Substitutions in a minibinder against a bacterial PIN family toxin

The binder covered a patch of helices and loops on a putative toxin-antitoxin system toxin component of the bacterial PIN family. Two phenylalanines, a tryptophan and a leucine gave this surface a hydrophobic middle, bordered by polar and charged side chains. The starting design was a helical minibinder of 70 residues. All structures and outcomes described here were computed, and none was checked by experiment.

Target sequence: MQGTEVKRIVLDTNVTVSAFFWNGNSRKIYELAKRNKIKILYSKEIEAELIRVLSYKKFGLSPHEIIPLVNDFRKTATLINIKSKIHIIKEDPTDNIFIECAINGKAKYIISGDHHLLEQKNFQGIDILKPKDFLEF

Starting binder sequence: MSEEERRLRLAIRIGMNLVASYERETGVPPDRDTVKKILMKYMGLEDDDADVMAPLVMAELAKERRRRRQ

Computed backbone of the complex, before any changes:
Amino acid sequence: MQGTEVKRIVLDTNVTVSAFFWNGNSRKIYELAKRNKIKILYSKEIEAELIRVLSYKKFGLSPHEIIPLVNDFRKTATLINIKSKIHIIKEDPTDNIFIECAINGKAKYIISGDHHLLEQKNFQGIDILKPKDFLEF
Amino acid sequence: MSEEERRLRLAIRIGMNLVASYERETGVPPDRDTVKKILMKYMGLEDDDADVMAPLVMAELAKERRRRRQ
């Protein structure tokens, strides 16, 4: 008898940011990972992008506000080592980091609100969905 | 203060900073629909959530601006 594998997913950075600050669908997904109902995967590149976005001057966050959020993310998500680079989305190379992580980590889904990623719809069997659409499965 | 209340206050502050940045860049204060779009773009809020948060951000920003004027 085989144990049921949990869904393995990747979040784009805005979904993660939304999960930190608003009790909406992104937060619901993030909390599923805290309860081990799903696995959120990340890479060093995704972590770096999260820190860059949280450090954006328009947000007005201090380091003592950013560090706990990043630490929470590291505790909630699973680190994946990237072995293969992907050069699919040339308009915004940072979008490739999510696809790379999904391929290397064998994720089935990428959760995004970004039109550039959503326009891909599917890449090599990896579905790209809005938070609401993922929760409706 | 609860963790949820703390997170909401932080979110509103981020929203106020985003609105202020928009005003500096364009020279005009954003209307509610524009605030909603800003929140969706930078904070990743879905449409319904941005509908709720936009008036909260605008109200708090107006309150802070009144305090500064005495």

Each substitution was made in the binder, and each mutant was compared with the running best, initially the starting design.

1. The p.Leu18Val mutant was inferior by the score. In the binder's first helix, valine still touched target Lys58 and Phe59, as leucine had, but the salt bridge from binder Glu25 to target Lys58 disappeared. The shorter side chain may have supported that lysine less well.

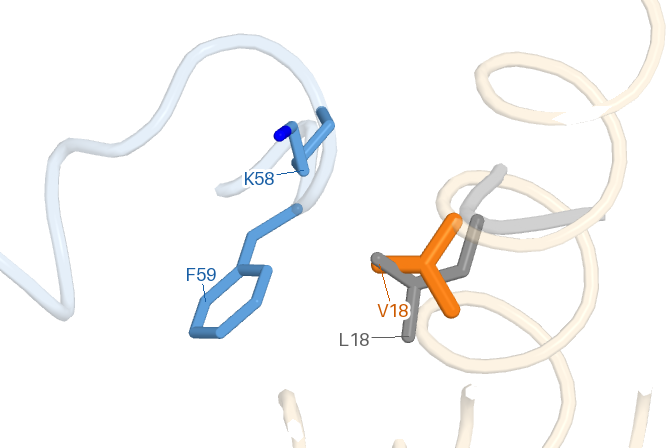
Close-up of p.Leu18Val with target Lys58 and Phe59, showing the old side chain in gray, the new one in orange and target residues in blue. The close-ups each come from a single predicted structure, whose polar contacts are dashed; some don't hold up in repeat predictions, and the text doesn't count them.

2. The p.Asn17Ile substitution was predicted to destabilize the complex greatly, and the binder could no longer be placed reliably. Asparagine, in the first helix, had hydrogen-bonded to the backbone of target Phe59. Isoleucine's hydrocarbon side chain cannot do this, which probably contributed.

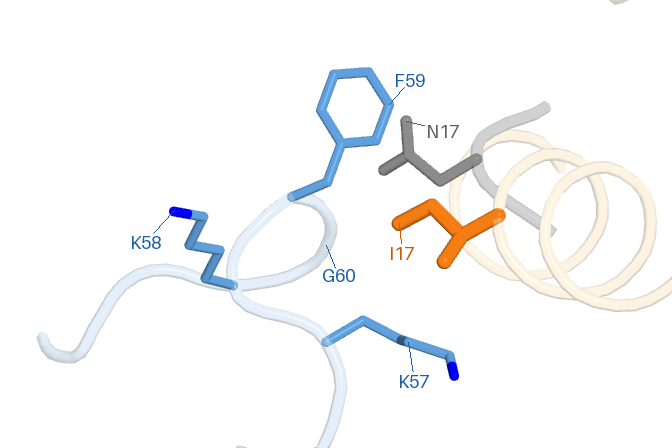
The p.Asn17Ile substitution beside target Lys57, Lys58, Phe59 and Gly60.

3. Combining p.Leu10Arg/p.Ala11Val/p.Leu45Arg gave a far inferior score and an uncertain binding position. Binder Leu10 had contacted target Phe21 and Leu61, binder Ala11 had met Phe21, and the binder's loop residue Leu45 had rested against target Trp22. Putting charges on this hydrophobic surface was plausibly costly, although no substitution was isolated.

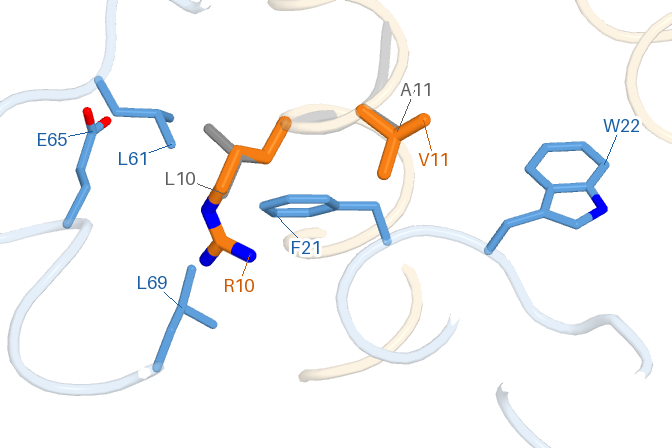
The p.Leu10Arg/p.Ala11Val changes, overlaid on the earlier design's pose, with target Phe21, Trp22, Leu61 and Glu65.

4. The p.Leu8Pro/p.Leu10Met/p.Ile14Thr mutant was predicted to destabilize the complex. Proline lost leucine's contact with target Trp22, while methionine kept target Phe21 and Leu61 and added Glu65. Threonine retained only target Phe59, giving up isoleucine's contacts with Phe21 and Leu61. Binder Glu4 and Glu46 also each lost a polar link. Reduced hydrophobic coverage or a proline-strained first helix could have been responsible.

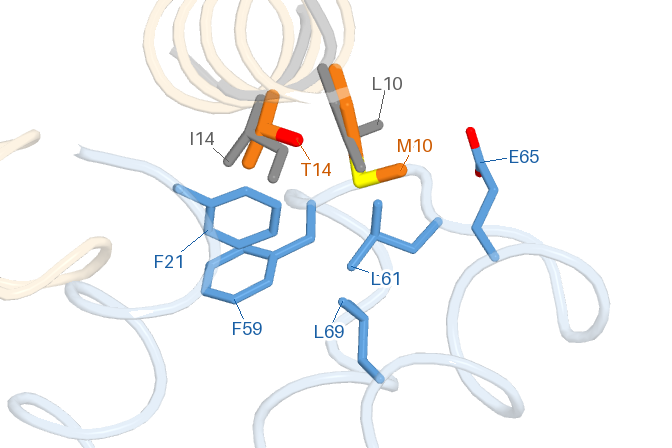
The p.Leu10Met/p.Ile14Thr changes near target Phe21, Phe59, Leu61 and Glu65.

5. With p.Glu46Ile, the design was inferior by the score. From the binder's loop, glutamate had hydrogen-bonded to target Asn25 and the Lys132 backbone and lain against Pro131. Isoleucine only grazed Asn25, suggesting that this polar edge needed a hydrogen-bond acceptor within reach.

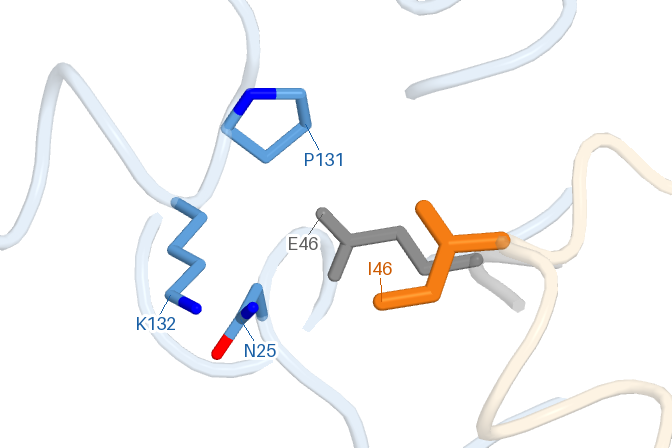
The p.Glu46Ile substitution with target Asn25, Pro131 and Lys132.

6. For p.Ala11Gln/p.Arg13Asp/p.Leu18Ile, the prediction was severe destabilization, with no dependable docking arrangement. Binder Arg13 had formed a salt bridge with target Glu65 and a hydrogen bond to the Gly60 backbone, so aspartate risked turning attraction into repulsion. Glutamine added bulk beside target Phe21, and isoleucine altered the shape facing target Lys58 and Phe59. Their contributions could not be separated.

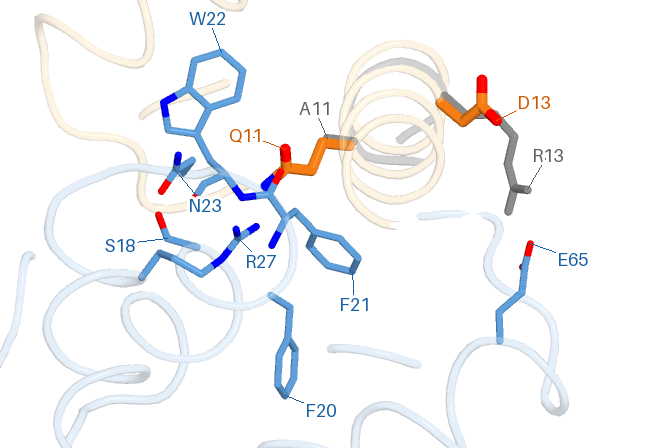
The p.Ala11Gln/p.Arg13Asp changes, superimposed on the earlier design's pose, with target residues including Phe21, Trp22 and Glu65.

7. The p.Glu46Asp mutant scored as inferior. Aspartate preserved the charge but, one carbon shorter, merely brushed target Asn25 and lost the links to Pro131 and Lys132. The salt bridge between binder Glu4 and target Arg27 also vanished. Together with the isoleucine result, this implied that both length and polarity mattered.

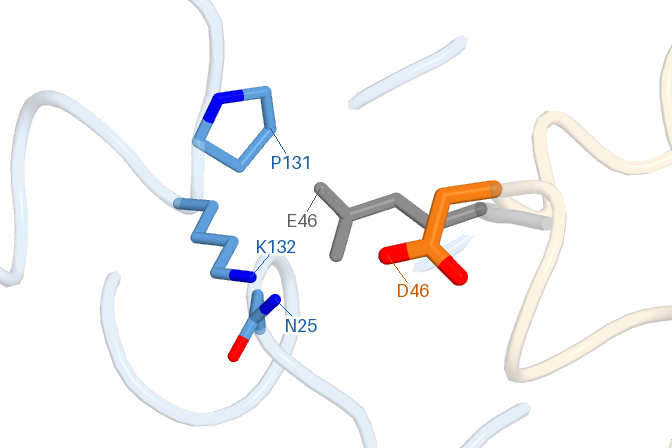
The p.Glu46Asp substitution with target Asn25, Pro131 and Lys132.

8. Introducing p.Arg7Asp/p.Arg13Leu/p.Tyr42Val was predicted to destabilize the complex strongly and left its geometry unresolved. Binder Arg7 had sat near the like charges of target Arg27 and Lys34, so aspartate might have relieved repulsion. However, leucine could not make binder Arg13's polar bonds, and valine lacked the ring and hydroxyl through which binder Tyr42 had engaged target Tyr56, Phe59 and Lys58. Any of the three could have contributed.

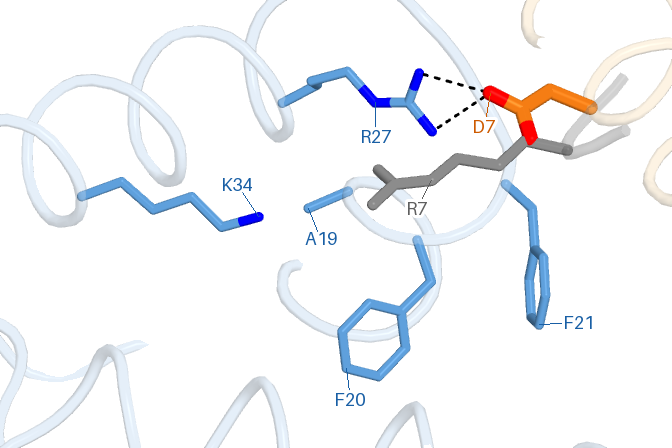
The p.Arg7Asp substitution among target residues including Phe20, Arg27 and Lys34.

9. The p.Met53Ala mutant was superior by the score and became the running best. Both methionine and alanine touched target Trp22 from the binder's third helix, so the contacts did not explain the gain. A small, helix-favoring residue may simply have fitted more easily beside the ring.

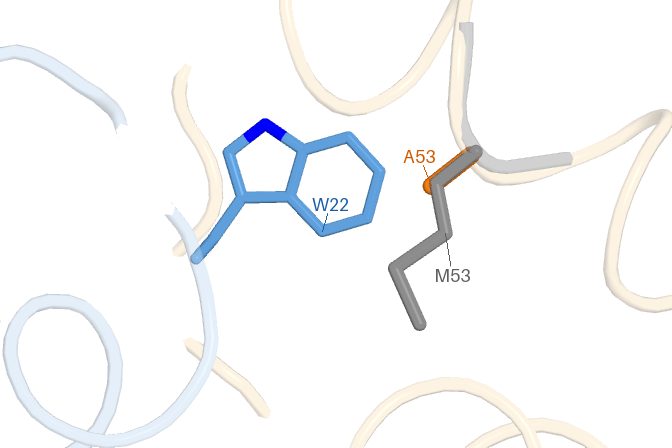
The p.Met53Ala substitution next to target Trp22.

10. Making p.Asn17Met was predicted to destabilize the complex. Methionine skimmed target Lys57 through Gly60 without asparagine's hydrogen bond to the Phe59 backbone. Binder Tyr42 lost its hydrogen bond to target Lys58, although binder Arg7 gained contact with target Phe20. Both hydrophobic replacements thus pointed to the value of the amide.

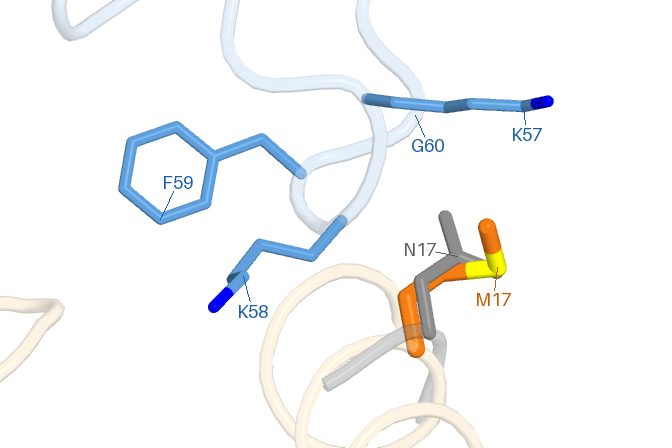
The p.Asn17Met substitution beside target Lys57, Lys58, Phe59 and Gly60.

11. By the score, p.Met43Tyr was far inferior, and no trustworthy placement emerged. Methionine, in the second helix, had nestled against target Phe21 while its backbone hydrogen-bonded to that of target Ser18. A rigid aromatic ring was probably too bulky for so close an approach.

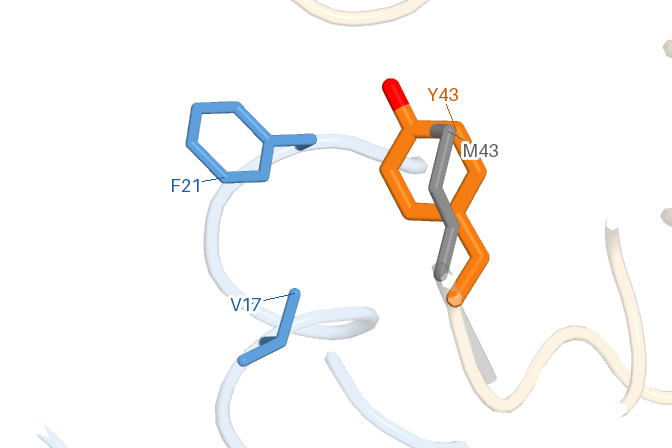
The p.Met43Tyr substitution with target Val17 and Phe21.

12. The p.Ala11Glu/p.Leu18Asn/p.Val52Ala mutant was predicted to destabilize the complex markedly, leaving the binder's orientation in doubt. Binder Ala11 had touched target Phe21 and Trp22, an unpromising setting for a larger, charged residue. The other substitutions reduced the hydrophobic surface offered to target Lys58, Phe59 and Trp22. The cause remained ambiguous.

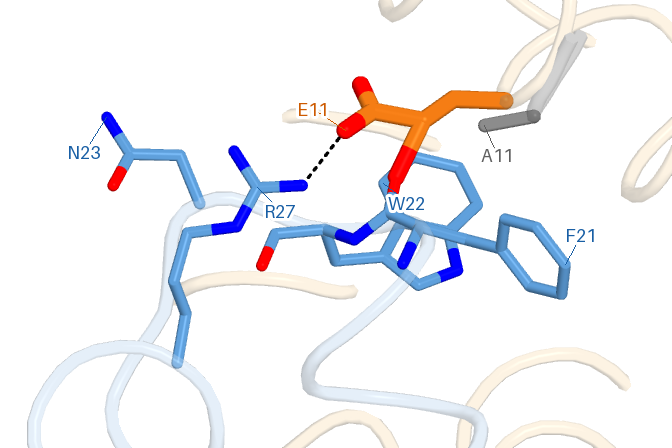
The p.Ala11Glu substitution near target Phe21, Trp22, Asn23 and Arg27.

13. The loop substitution p.Gly44His proved inferior by the score. Glycine had only grazed target Asn14 and Ser18, whereas histidine pressed against target Asn14 and Val17 and made a backbone hydrogen bond to Ser18. Binder Ser21 also gained contact with target Lys58. However, binder Leu10 left target Phe21, and binder Lys41 and Tyr42 lost hydrogen bonds to target Asn14 and Lys58, respectively. The added bulk apparently disturbed the wider fit.

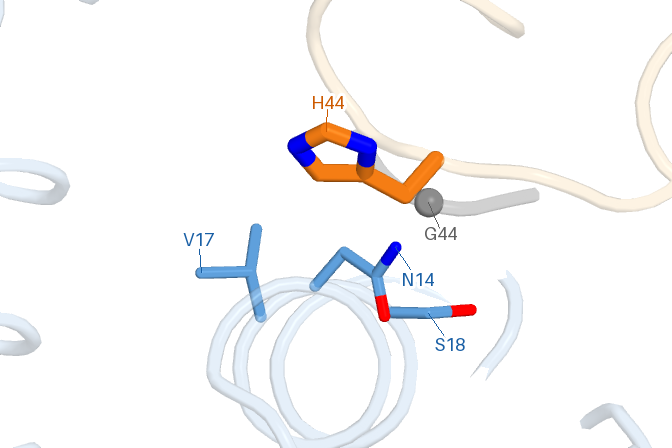
The p.Gly44His substitution with target Asn14, Val17 and Ser18.

14. The p.Leu45Phe substitution was predicted to stabilize the complex and joined p.Met53Ala in the running best. Phenylalanine kept leucine's contact with target Trp22, and binder Arg7 gained one with target Phe20. The broad ring probably complemented the tryptophan better than leucine had.

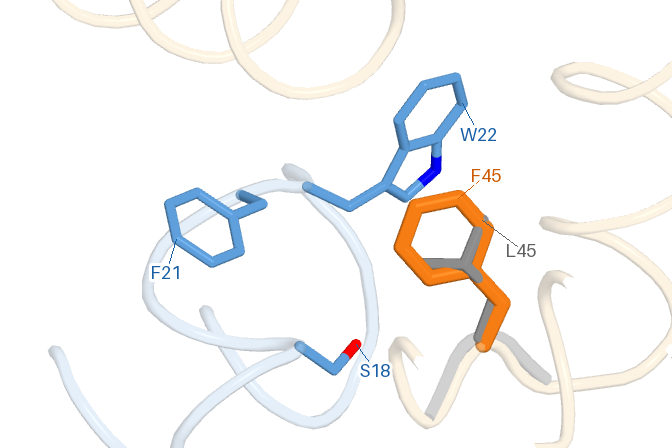
The p.Leu45Phe substitution with target Ser18, Phe21 and Trp22.

15. Adding p.Ala11Gly/p.Ser21Ala/p.Met43Leu gave a design superior by the score, and all three were carried forward. Glycine touched target Phe21 more lightly than alanine had, while the new Ala21 met target Lys58 more closely than serine. Leucine exchanged methionine's contact with target Phe21 for Phe59 and kept the backbone bond to target Ser18. Binder Phe45 gained target Ser18, although binder Tyr42 lost Lys58 and binder Arg7 lost Phe21. The interface may have settled more snugly, but no single substitution could be credited.

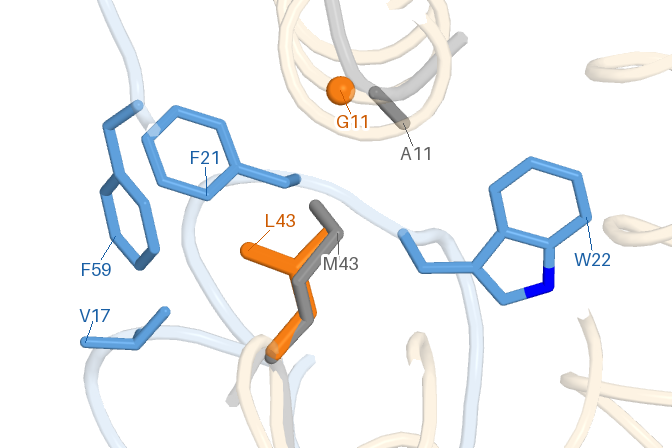
The p.Ala11Gly/p.Met43Leu changes with target Val17, Phe21, Trp22 and Phe59.

16. The p.Leu18Glu/p.Gly44His/p.Phe45Leu mutant was predicted to destabilize the complex. Glutamate lost target Phe59 and scarcely reached Lys58, despite their opposite charges. Histidine contacted target Asn14, and Leu45 retained only Trp22 of phenylalanine's three target partners, losing Ser18 and Phe21. Binder Glu4 and Arg7 also changed partners. The result agreed with earlier preferences for glycine at 44 and phenylalanine at 45, leaving glutamate's share unknown.

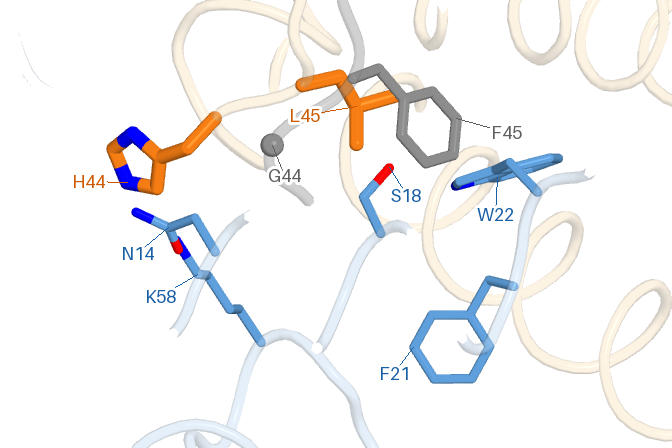
The p.Gly44His/p.Phe45Leu changes with target residues including Asn14, Ser18, Phe21 and Trp22.

17. On its own, p.Phe45Val was inferior by the score. Valine reached target Trp22 but no longer Ser18 or Phe21, and binder Asp49 lost its hydrogen bond to Trp22. Binder Arg7 moved away from target Arg27 and gained a salt bridge with target Asp72, evidently without compensating. Valine, like leucine, seemed to fill this site less well than the ring.

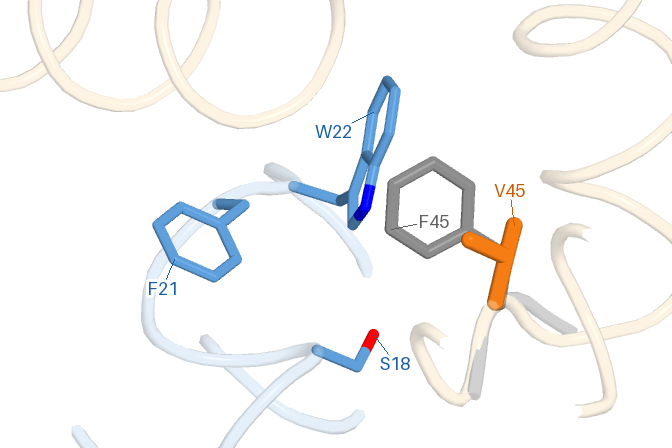
The p.Phe45Val substitution with target Ser18, Phe21 and Trp22.

18. The p.Val52Glu mutant was about level by the score and was not retained. Glutamate touched target Trp22 from the third helix, as valine had. Its methylene groups may have supplied that contact while the charge stayed in solvent.

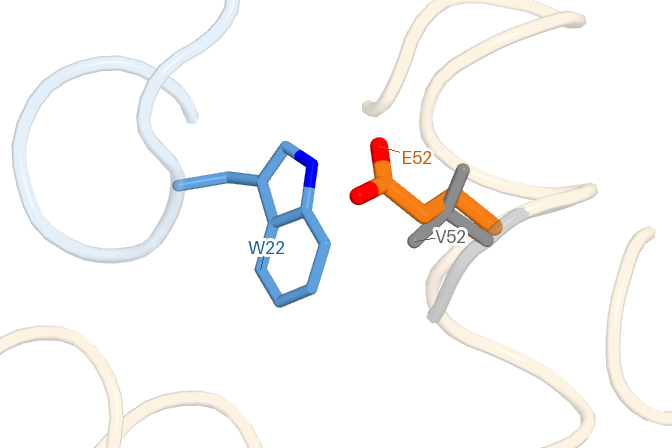
The p.Val52Glu substitution next to target Trp22.

The best design overall carried p.Ala11Gly/p.Ser21Ala/p.Met43Leu/p.Leu45Phe/p.Met53Ala. It was far superior to the starting design by the score, and its interface was predicted with confidence.

Final binder sequence: MSEEERRLRLGIRIGMNLVAAYERETGVPPDRDTVKKILMKYLGFEDDDADVAAPLVMAELAKERRRRRQ

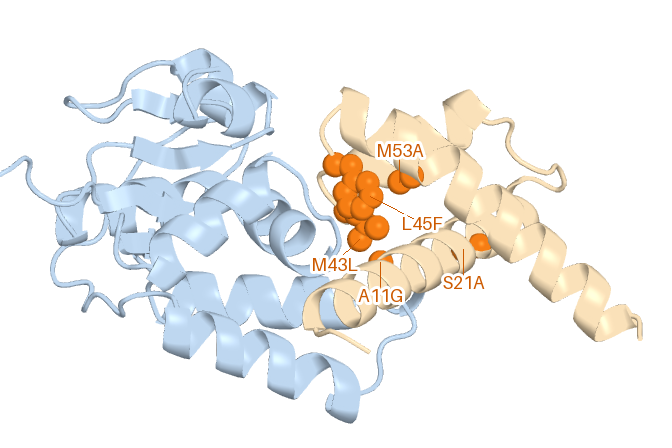
The whole final complex, with the target in pale blue, the binder in pale orange and side chains differing from the start as orange spheres.

The predictions favored close hydrophobic coverage of target Phe21, Trp22, Phe59 and Leu61. Binder Leu8, Leu10, Ile14, Leu18 and Leu43 supplied much of it, and an aromatic ring at 45 was preferred to leucine or valine. Small residues suited binder positions 44 and 53, and probably 11, although that position was only changed in combinations. Position 52 tolerated a charge.

Around this center, the predictions favored polar side chains with the reach to meet their partners: binder Asn17 for the target Phe59 backbone and binder Glu46 for target Asn25. The best design also kept binder Arg13, Glu25 and Asp49 paired with target Glu65, Lys58 and Trp22, respectively, though none was tested alone. The changes to avoid, by these predictions, were hydrophobic replacements at binder positions 17 and 46, shorter side chains at 18, 45 and 46, and bulky rings at 43 and 44.